Target sequence: MEDARTTDLTDHVLLLGTSELTTIIADELESTTPFLIVANDGAQSIDLESSAPVLTGDPGSRETLERAGIHDAAAAIAAAESDARDAMSVLTARKTNPSIRIAAAASNDENVAKLERAGADVVISPNTLGGHLLVKSALTGASAEAVMDGFLETD

Starting binder sequence: SELERVLAEVELLDIPEMLKDFVAVEARELGEDELRRLIRLFRRFRRRRRRERGEGETEEEARRYAQQFLMMFLDFLDEVERERAAA

Backbone model:
Amino acid sequence: MEDARTTDLTDHVLLLGTSELTTIIADELESTTPFLIVANDGAQSIDLESSAPVLTGDPGSRETLERAGIHDAAAAIAAAESDARDAMSVLTARKTNPSIRIAAAASNDENVAKLERAGADVVISPNTLGGHLLVKSALTGASAEAVMDGFLETD
Amino acid sequence: SELERVLAEVELLDIPEMLKDFVAVEARELGEDELRRLIRLFRRFRRRRRRERGEGETEEEARRYAQQFLMMFLDFLDEVERERAAA
């Protein structure tokens, strides 16, 4: 039903695929940036606000991304439950719009380089980042907040 | 070279259509030994698909195959890069 429509959005962020991280990303964007979630299951697998904009379709499909307005989008974020799905979505997004900025979340750190090669400009491994913060906090005795602040400032 | 021509004509016909250009671009960067390894990998992956496919292929199965193919290819490229860095 919704897959028959062309979006009116411009300068929006495409959220390609869904995972538990998608809710966090959508909340971050809600007050600042238009966004559209693109998911084969219409985002039924995650708990979204009923007003969240969703386009049902395969985020690895050029046809779906064109319906989602990829040529008018500001950026795309691939954060599906599997890195294989993300690799396909990233590759298709880059092929469809060579200049769009693409960020991806890697579930497995070994896949960071793969997602970059598929076309992502920035890849973040949330589990690896979290693990680094936990180890640093445990070894230094600092709070997680203090470790995170130092990590973000110094690298 | 003759190996590259055979790869382009035969193996690209069996590669998921949406991936053919990407594979072709990346394969140009490979040396002869690496290309031979890639050809063997593609053939093994194709044989596995044929054994598992049964009667025809749904759109969902084709999508999953393409995703798995892409990850297999990206894994191969990572391994090549690691070998070159270690040399």

The target is a TrkA-N domain-containing protein from Natrialbaceae, possibly a single domain of it. The site is largely helical, with a nonpolar patch (Ala84, Ala87, Met88, Leu91) bordered by basic residues (Arg85, Lys95, Lys114, Arg117) and the acidic Asp58 and Asp83. The 87-residue minibinder meets it with its second and fourth helices, and is the first lead against which candidates are compared. All structures and binding outcomes here come from computation, not measurement.

With M18F+A66E+D75Q+L77Y, the predicted affinity falls. Binder Phe18 extends beyond target Met88 to Leu91, Thr92 and Lys95, while Glu66 only grazes Met88 and Tyr77 retains the packing on target Arg117. Gln75 trades a salt bridge with target Lys114 for a hydrogen bond, and binder Gln67 and Met71 lose contact with target Ala84 and Asp83, respectively. The broader reach at position 18 apparently does not offset the other changes.

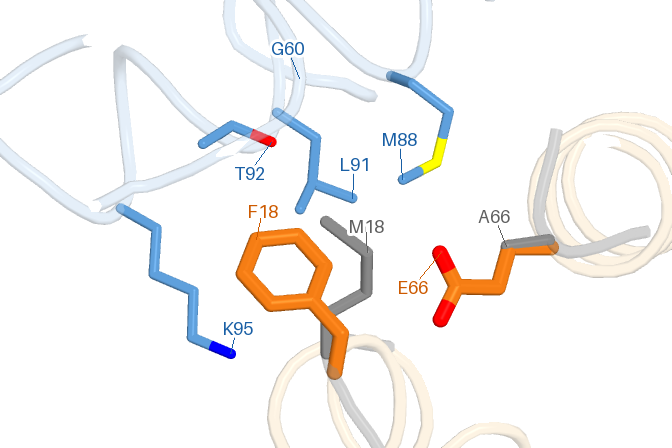
M18F and A66E near target Met88, Leu91, Thr92 and Lys95, with old side chains gray, new ones orange and target residues blue. These views use one predicted model apiece and draw its polar contacts as dashes; only those that persist from model to model count as bonds in the text.

For L19F+D21E+L77F+D78L, the computed verdict on binding is strongly unfavorable. Binder Phe19 shifts from target Leu91 toward Arg85, Met18 leaves target Met88, and Glu21 and Phe77 have no stable partners. The salt bridges from positions 21 and 78 to target Lys95 and Lys114 disappear, although Leu78 packs against Lys114 and Arg117. Disruption across both helices probably explains the loss.

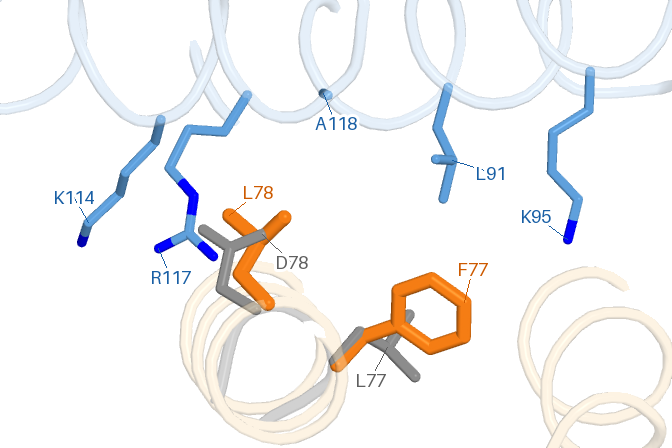
D78L and L77F near target Lys114 and Arg117, with the old binder superposed on the new pose.

F22G is predicted to be of little consequence for binding. Removing the ring from the second helix abolishes its packing on target Leu91 and Arg117, and binder Glu26 loses its salt bridge to Arg117. Binder Met18 moves from target Met88 to Leu91, Thr92 and Lys95, which may compensate.

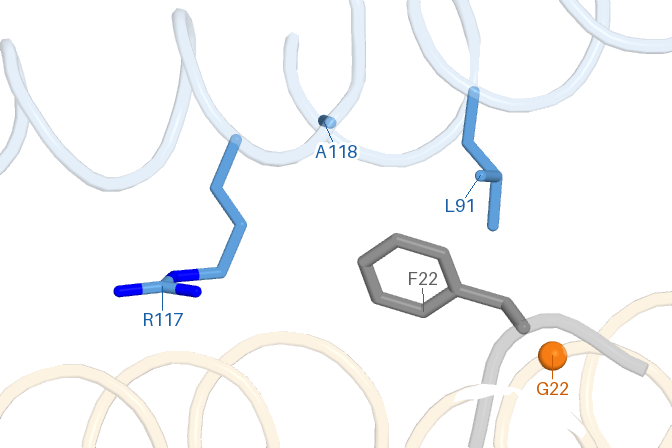
F22G beside target Leu91, Arg117 and Ala118.

With E4R+L13F+E26Q+R63A, the binder is expected to bind about as tightly as the current lead. Positions 4 and 13, in the first helix, stay clear of the target. Binder Gln26 and Ala63 give up salt bridges to target Arg117 and Asp58, suggesting that these pairs contribute little, as is common where water competes for charged groups.

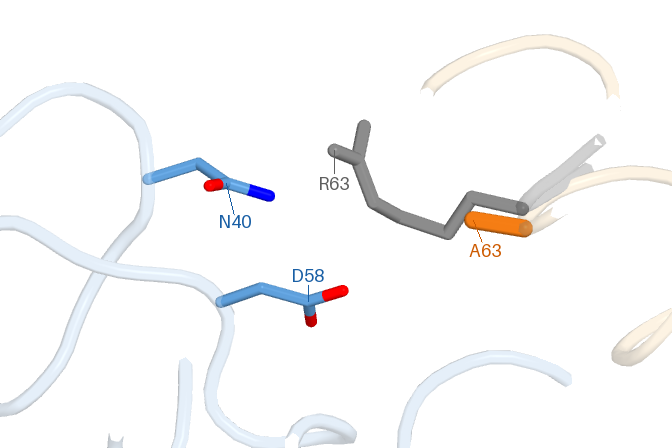
R63A beside target Asn40 and Asp58.

Next to the current lead, Q67V+L70V+D75E+E81W is modelled to bind about equally well. Binder Val67 keeps the contacts with target Ala84, Arg85 and Met88, whereas the shortened Val70 reaches only Ala87. Glu75 preserves the salt bridge to target Lys114, and Trp81 packs on Arg117 instead of pairing with its charge. New packing by binder Met18 and a salt bridge from binder Glu60 to target Arg85 may balance the losses.

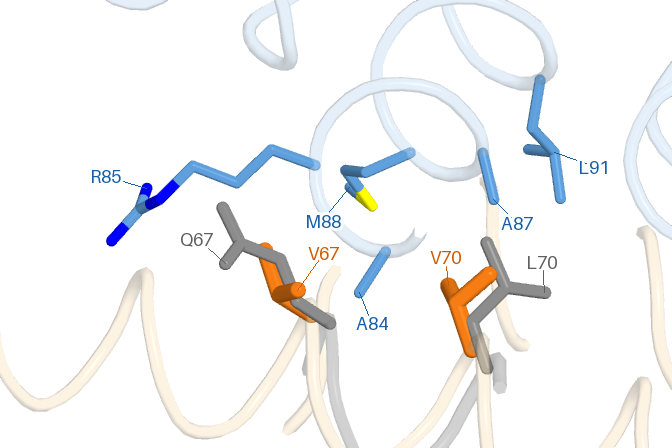
Q67V and L70V against target Ala84, Arg85, Ala87, Met88 and Leu91.

With F22L+R63F+L77V+D78Q, the computed affinity drops sharply. Binder Leu22 keeps target Leu91 but not Arg117, on which Val77 still packs, and Phe63 scarcely reaches target Asp58. Gln78 exchanges the salt bridge to target Lys114 for a hydrogen bond to the Glu110 backbone, and binder Leu19 leaves target Met88. Since truncation at 22 or 63 is tolerated, the loss may be cumulative or specific to these replacements.

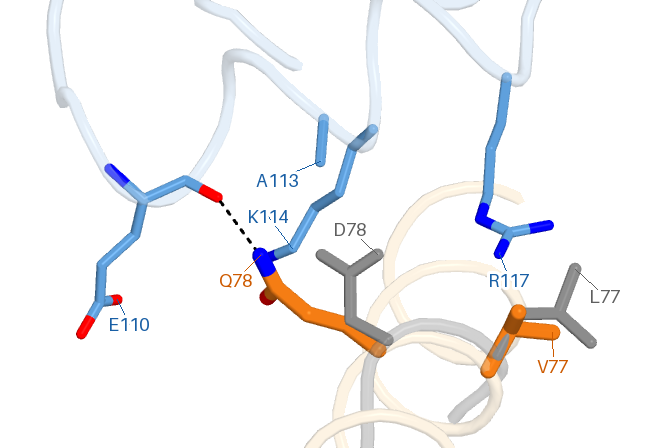
D78Q and L77V near target Glu110, Lys114 and Arg117.

The predicted verdict on E26W+Q67K+L70W+M71Y is strongly unfavorable. No reliable bound arrangement emerges, so only the former contacts can be interpreted. Binder positions 67, 70 and 71 cover the nonpolar patch in the lead; larger rings may crowd it, and Lys67 would bring positive charge near target Arg85. Trp26 also cannot form the salt bridge to target Arg117.

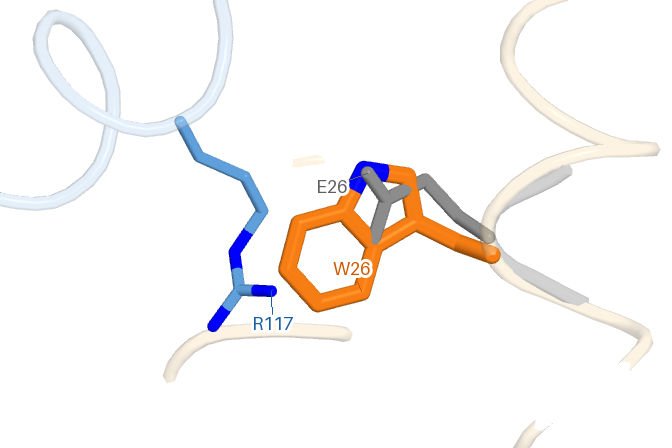
E26W beside target Arg117, with the variant superposed on the earlier design's pose.

F22R+L74H+D75G+D78N is predicted to be a large loss for binding, and its placement on the target is uncertain. The mutations remove both binder aspartates paired with target Lys114 and replace Leu74, which packs on Lys114 and Arg117. Binder Arg22 would also sit near target Arg117. Poorer charge complementarity and lost nonpolar packing are both plausible causes.

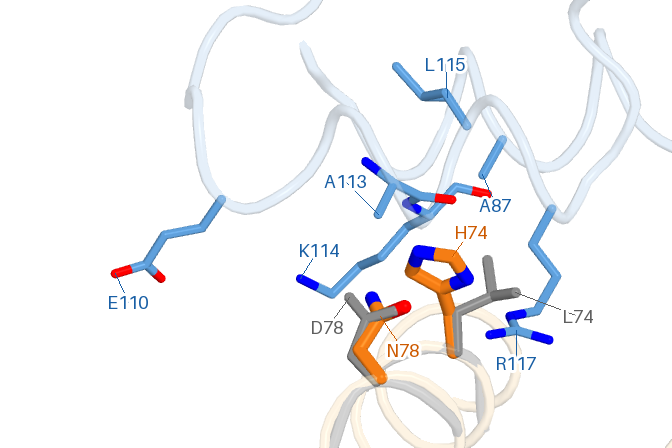
L74H and D78N near target Lys114 and Arg117, with the variant superposed on the earlier design's pose.

With E32D, the binder is expected to bind more tightly, and this candidate becomes the current lead. Position 32, in the third helix, has no stable target contact as either acid. Binder Met18 gains target Thr92 and Lys95 while losing Met88, and binder Leu19 loses target Leu91. These distant shifts do not clearly explain the gain.

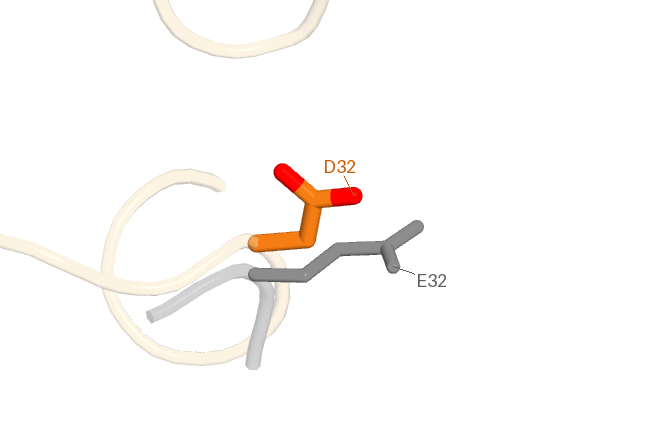
E32D, with no target residue close enough to be drawn.

Next to the current lead, M18Q+V25E+R50E+D75N is modelled to bind better, and all four mutations are carried forward alongside E32D. Binder Gln18 packs on target Met88, Thr92 and Lys95 and hydrogen bonds to Thr92 and the Gly60 backbone, using an amide that methionine lacks. Glu25, in place of a noncontacting valine, forms a salt bridge with target Lys95. Glu50 stays outside the interface, and Asn75 packs on target Lys114 without the former salt bridge. Binder Pro16, Leu19 and Phe22 gain packing on target Met88, Leu91 and Arg117, respectively. The new polar contacts probably help, but no mutation is tested alone.

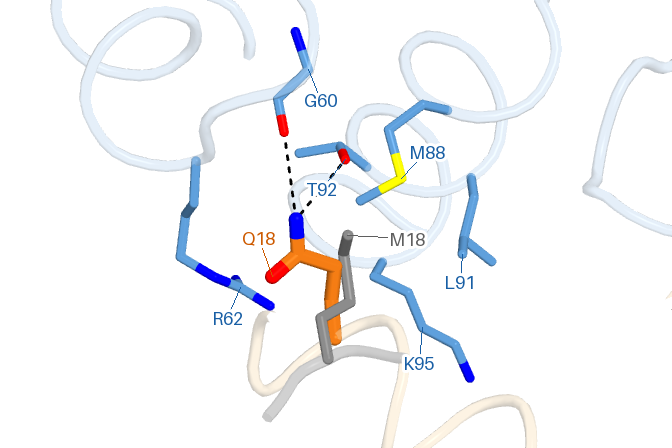
M18Q among target Gly60, Met88, Thr92 and Lys95.

With L3V+R5V+E26Q+L77M, the predicted affinity stays about where it was. Both valines lie in the first helix, away from the target. Binder Gln26 replaces the salt bridge to target Arg117 with a hydrogen bond and packing, and Met77 packs there as leucine does, so charge at position 26 again appears optional.

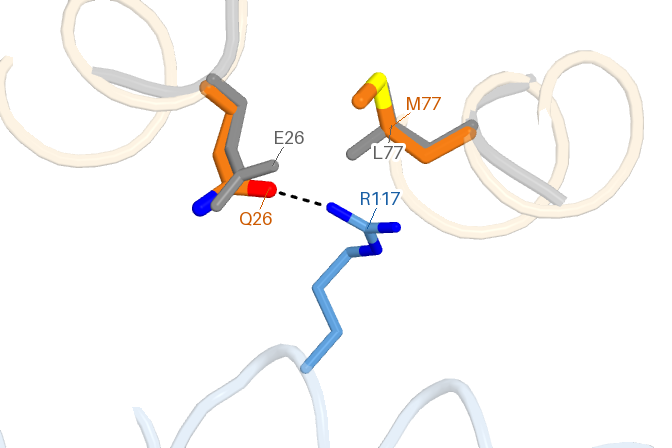
E26Q and L77M beside target Arg117.

For L77M alone, the computed verdict is neutral. The flexible methionine keeps the contact with target Arg117 and seems an adequate substitute for leucine. Nearby, binder Gln18 takes over target Leu91 from Leu19, and binder Phe22 gains target Ala118.

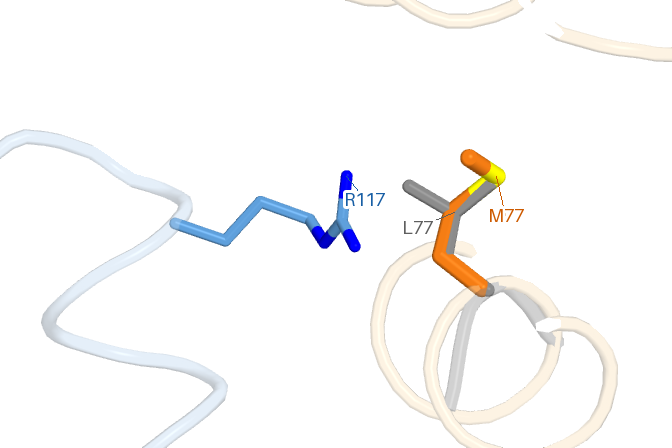
L77M beside target Arg117.

L19H+Q67F+L70K+E81T is predicted to be a major setback for binding and yields no dependable pose. In the lead, binder Leu19 and Leu70 both pack on target Met88 and Leu91, a surface that likely suits histidine and lysine poorly. Phe67 adds bulk near target Ala84, and Thr81 cannot keep the salt bridge to target Arg117.

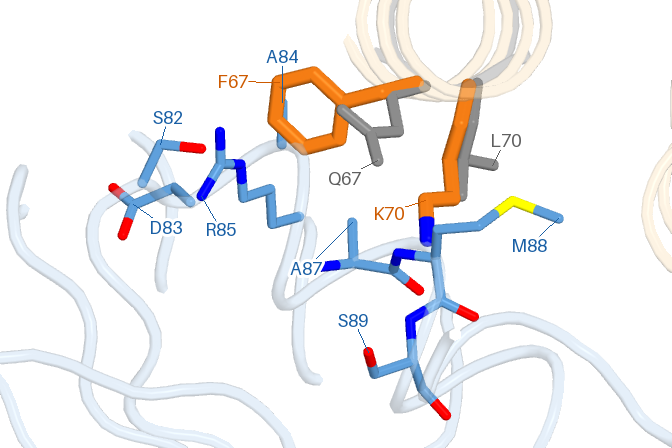
L70K and Q67F near target Ala84, Ala87 and Met88, with the variant superposed on the earlier design's pose.

With L70V+M71R+L74D+E81F, the binder is expected to bind far less tightly, again without a trustworthy pose. Val70 and an aromatic residue at 81 are tolerated in an earlier candidate, which points tentatively to binder Arg71 and Asp74. These put charges where methionine packs on target Ala84 and leucine on target Lys114 and Arg117, whose long side chains offer nonpolar surface as well as charge.

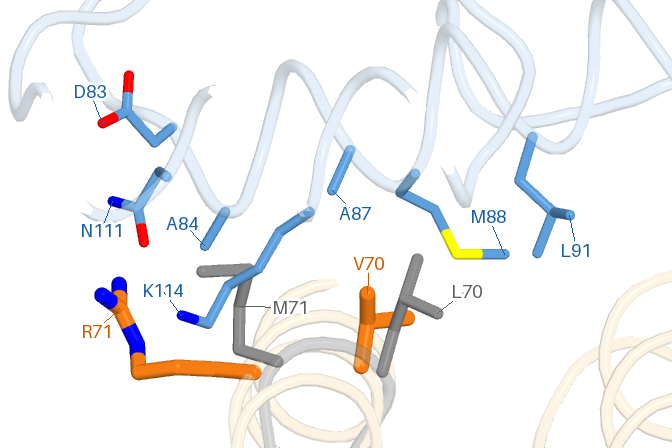
L70V and M71R near target Asp83, Ala84, Ala87 and Met88, with the variant superposed on the earlier design's pose.

Compared with the current lead, D78G is modelled to bind about equally well. Binder Gly78 loses both packing and the salt bridge with target Lys114, and binder Phe22, Glu26 and Leu77 lose contacts with target Arg117, which binder Arg82 now approaches. New packing of binder Met71 on target Asp83 and Leu74 on Ala118 may compensate. Loss of Asp78 alone therefore seems insufficient to explain the earlier drops.

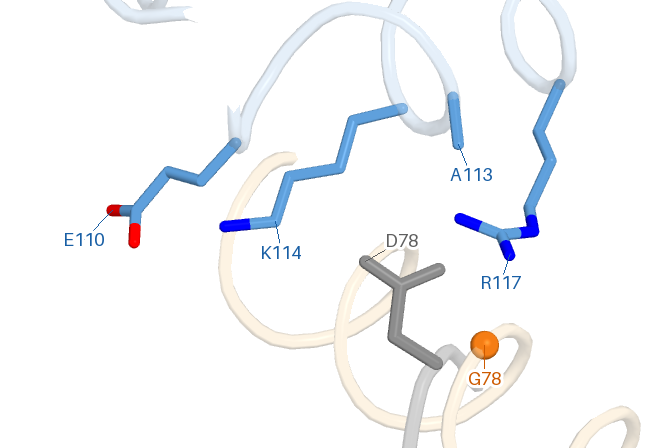
D78G near target Glu110, Lys114 and Arg117.

With Q18E+L19I+R63D+L77F, the predicted affinity falls. Binder Glu18 loses the hydrogen bonds to target Gly60 and Thr92 and packs only on Lys95, while Asp63 places like charge beside target Asp58. Ile19 and Phe77 keep their predecessors' contacts; binder Gln67 loses target Met88, and Glu29 gains a salt bridge to target Arg117. The missing hydrogen bonds and the repulsion are the likeliest causes.

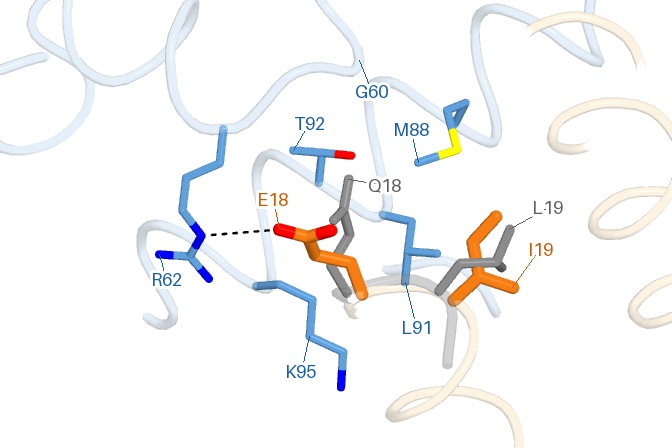
Q18E and L19I near target Gly60, Met88, Leu91, Thr92 and Lys95.

The computed verdict on R5V+R63A+L77M+E81D is neutral. Binder Val5 is outside the interface, Met77 still packs on target Arg117, and the shorter Asp81 retains the salt bridge to it. Ala63 nearly loses contact with target Asp58, again suggesting that arginine is dispensable here.

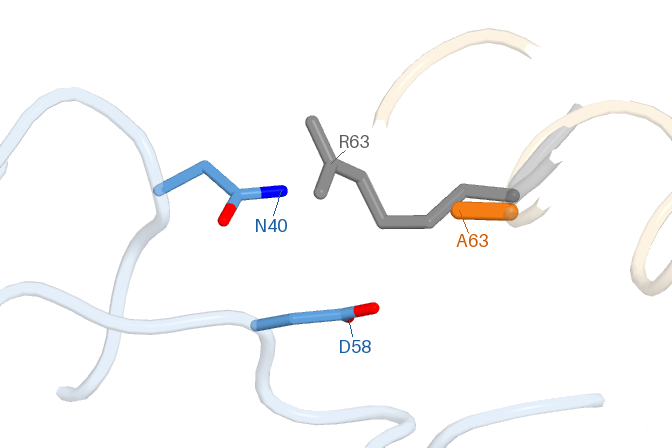
R63A near target Asn40 and Asp58.

A62L is predicted to make little difference to binding. Neither side chain at this position in the binder's fourth helix engages the target, and the only contact change is that binder Gln18 replaces Leu19 on target Leu91.

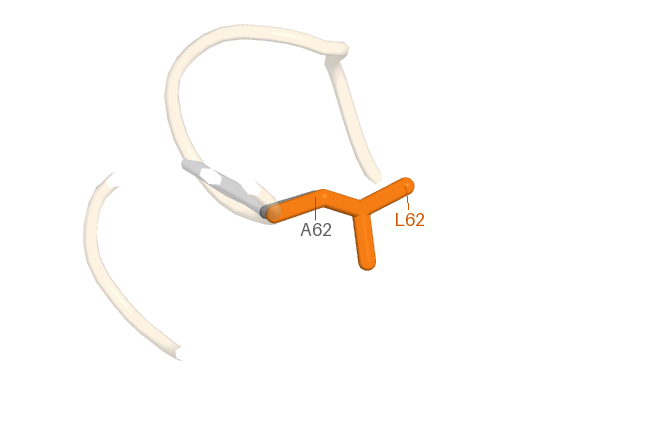
A62L, with no target residue near enough to be shown.

The best design overall is M18Q+V25E+E32D+R50E+D75N, predicted to bind better than the starting binder and with a confidently modelled interface.

Final binder sequence: SELERVLAEVELLDIPEQLKDFVAEEARELGDDELRRLIRLFRRFRRRRERERGEGETEEEARRYAQQFLMMFLNFLDEVERERAAA

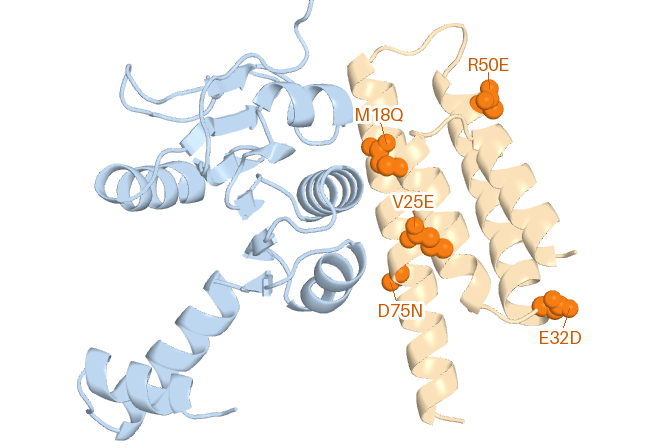
The final complex, with the target pale blue, the binder pale orange and side chains that differ from the start shown as orange spheres.

The predictions favor a binder that covers the target's nonpolar patch and its Lys114 and Arg117 side chains with medium-sized hydrophobic residues: Leu19, Leu70, Met71 and Leu74, supported by leucine or methionine at 77 and glutamine or valine at 67. Around this core, the favored design has a neutral amide at 18 to hydrogen bond with target Gly60 and Thr92, a glutamate at 25 facing target Lys95, and Asn75 against target Lys114. It also carries Asp32, whose predicted benefit is unexplained. Binder Phe22, Arg63 and the acids at 26, 78 and 81 contact the target but each can be replaced in at least one candidate with little predicted cost.

The predictions disfavor charged or bulky aromatic residues at binder positions 67, 70 and 71, polar replacements for Leu19 or Leu74, aromatics at 77, an acid at 18 or 63, and removal of several acids facing the target's basic rim at once. These cautions all derive from combined mutations, so the share of each remains uncertain.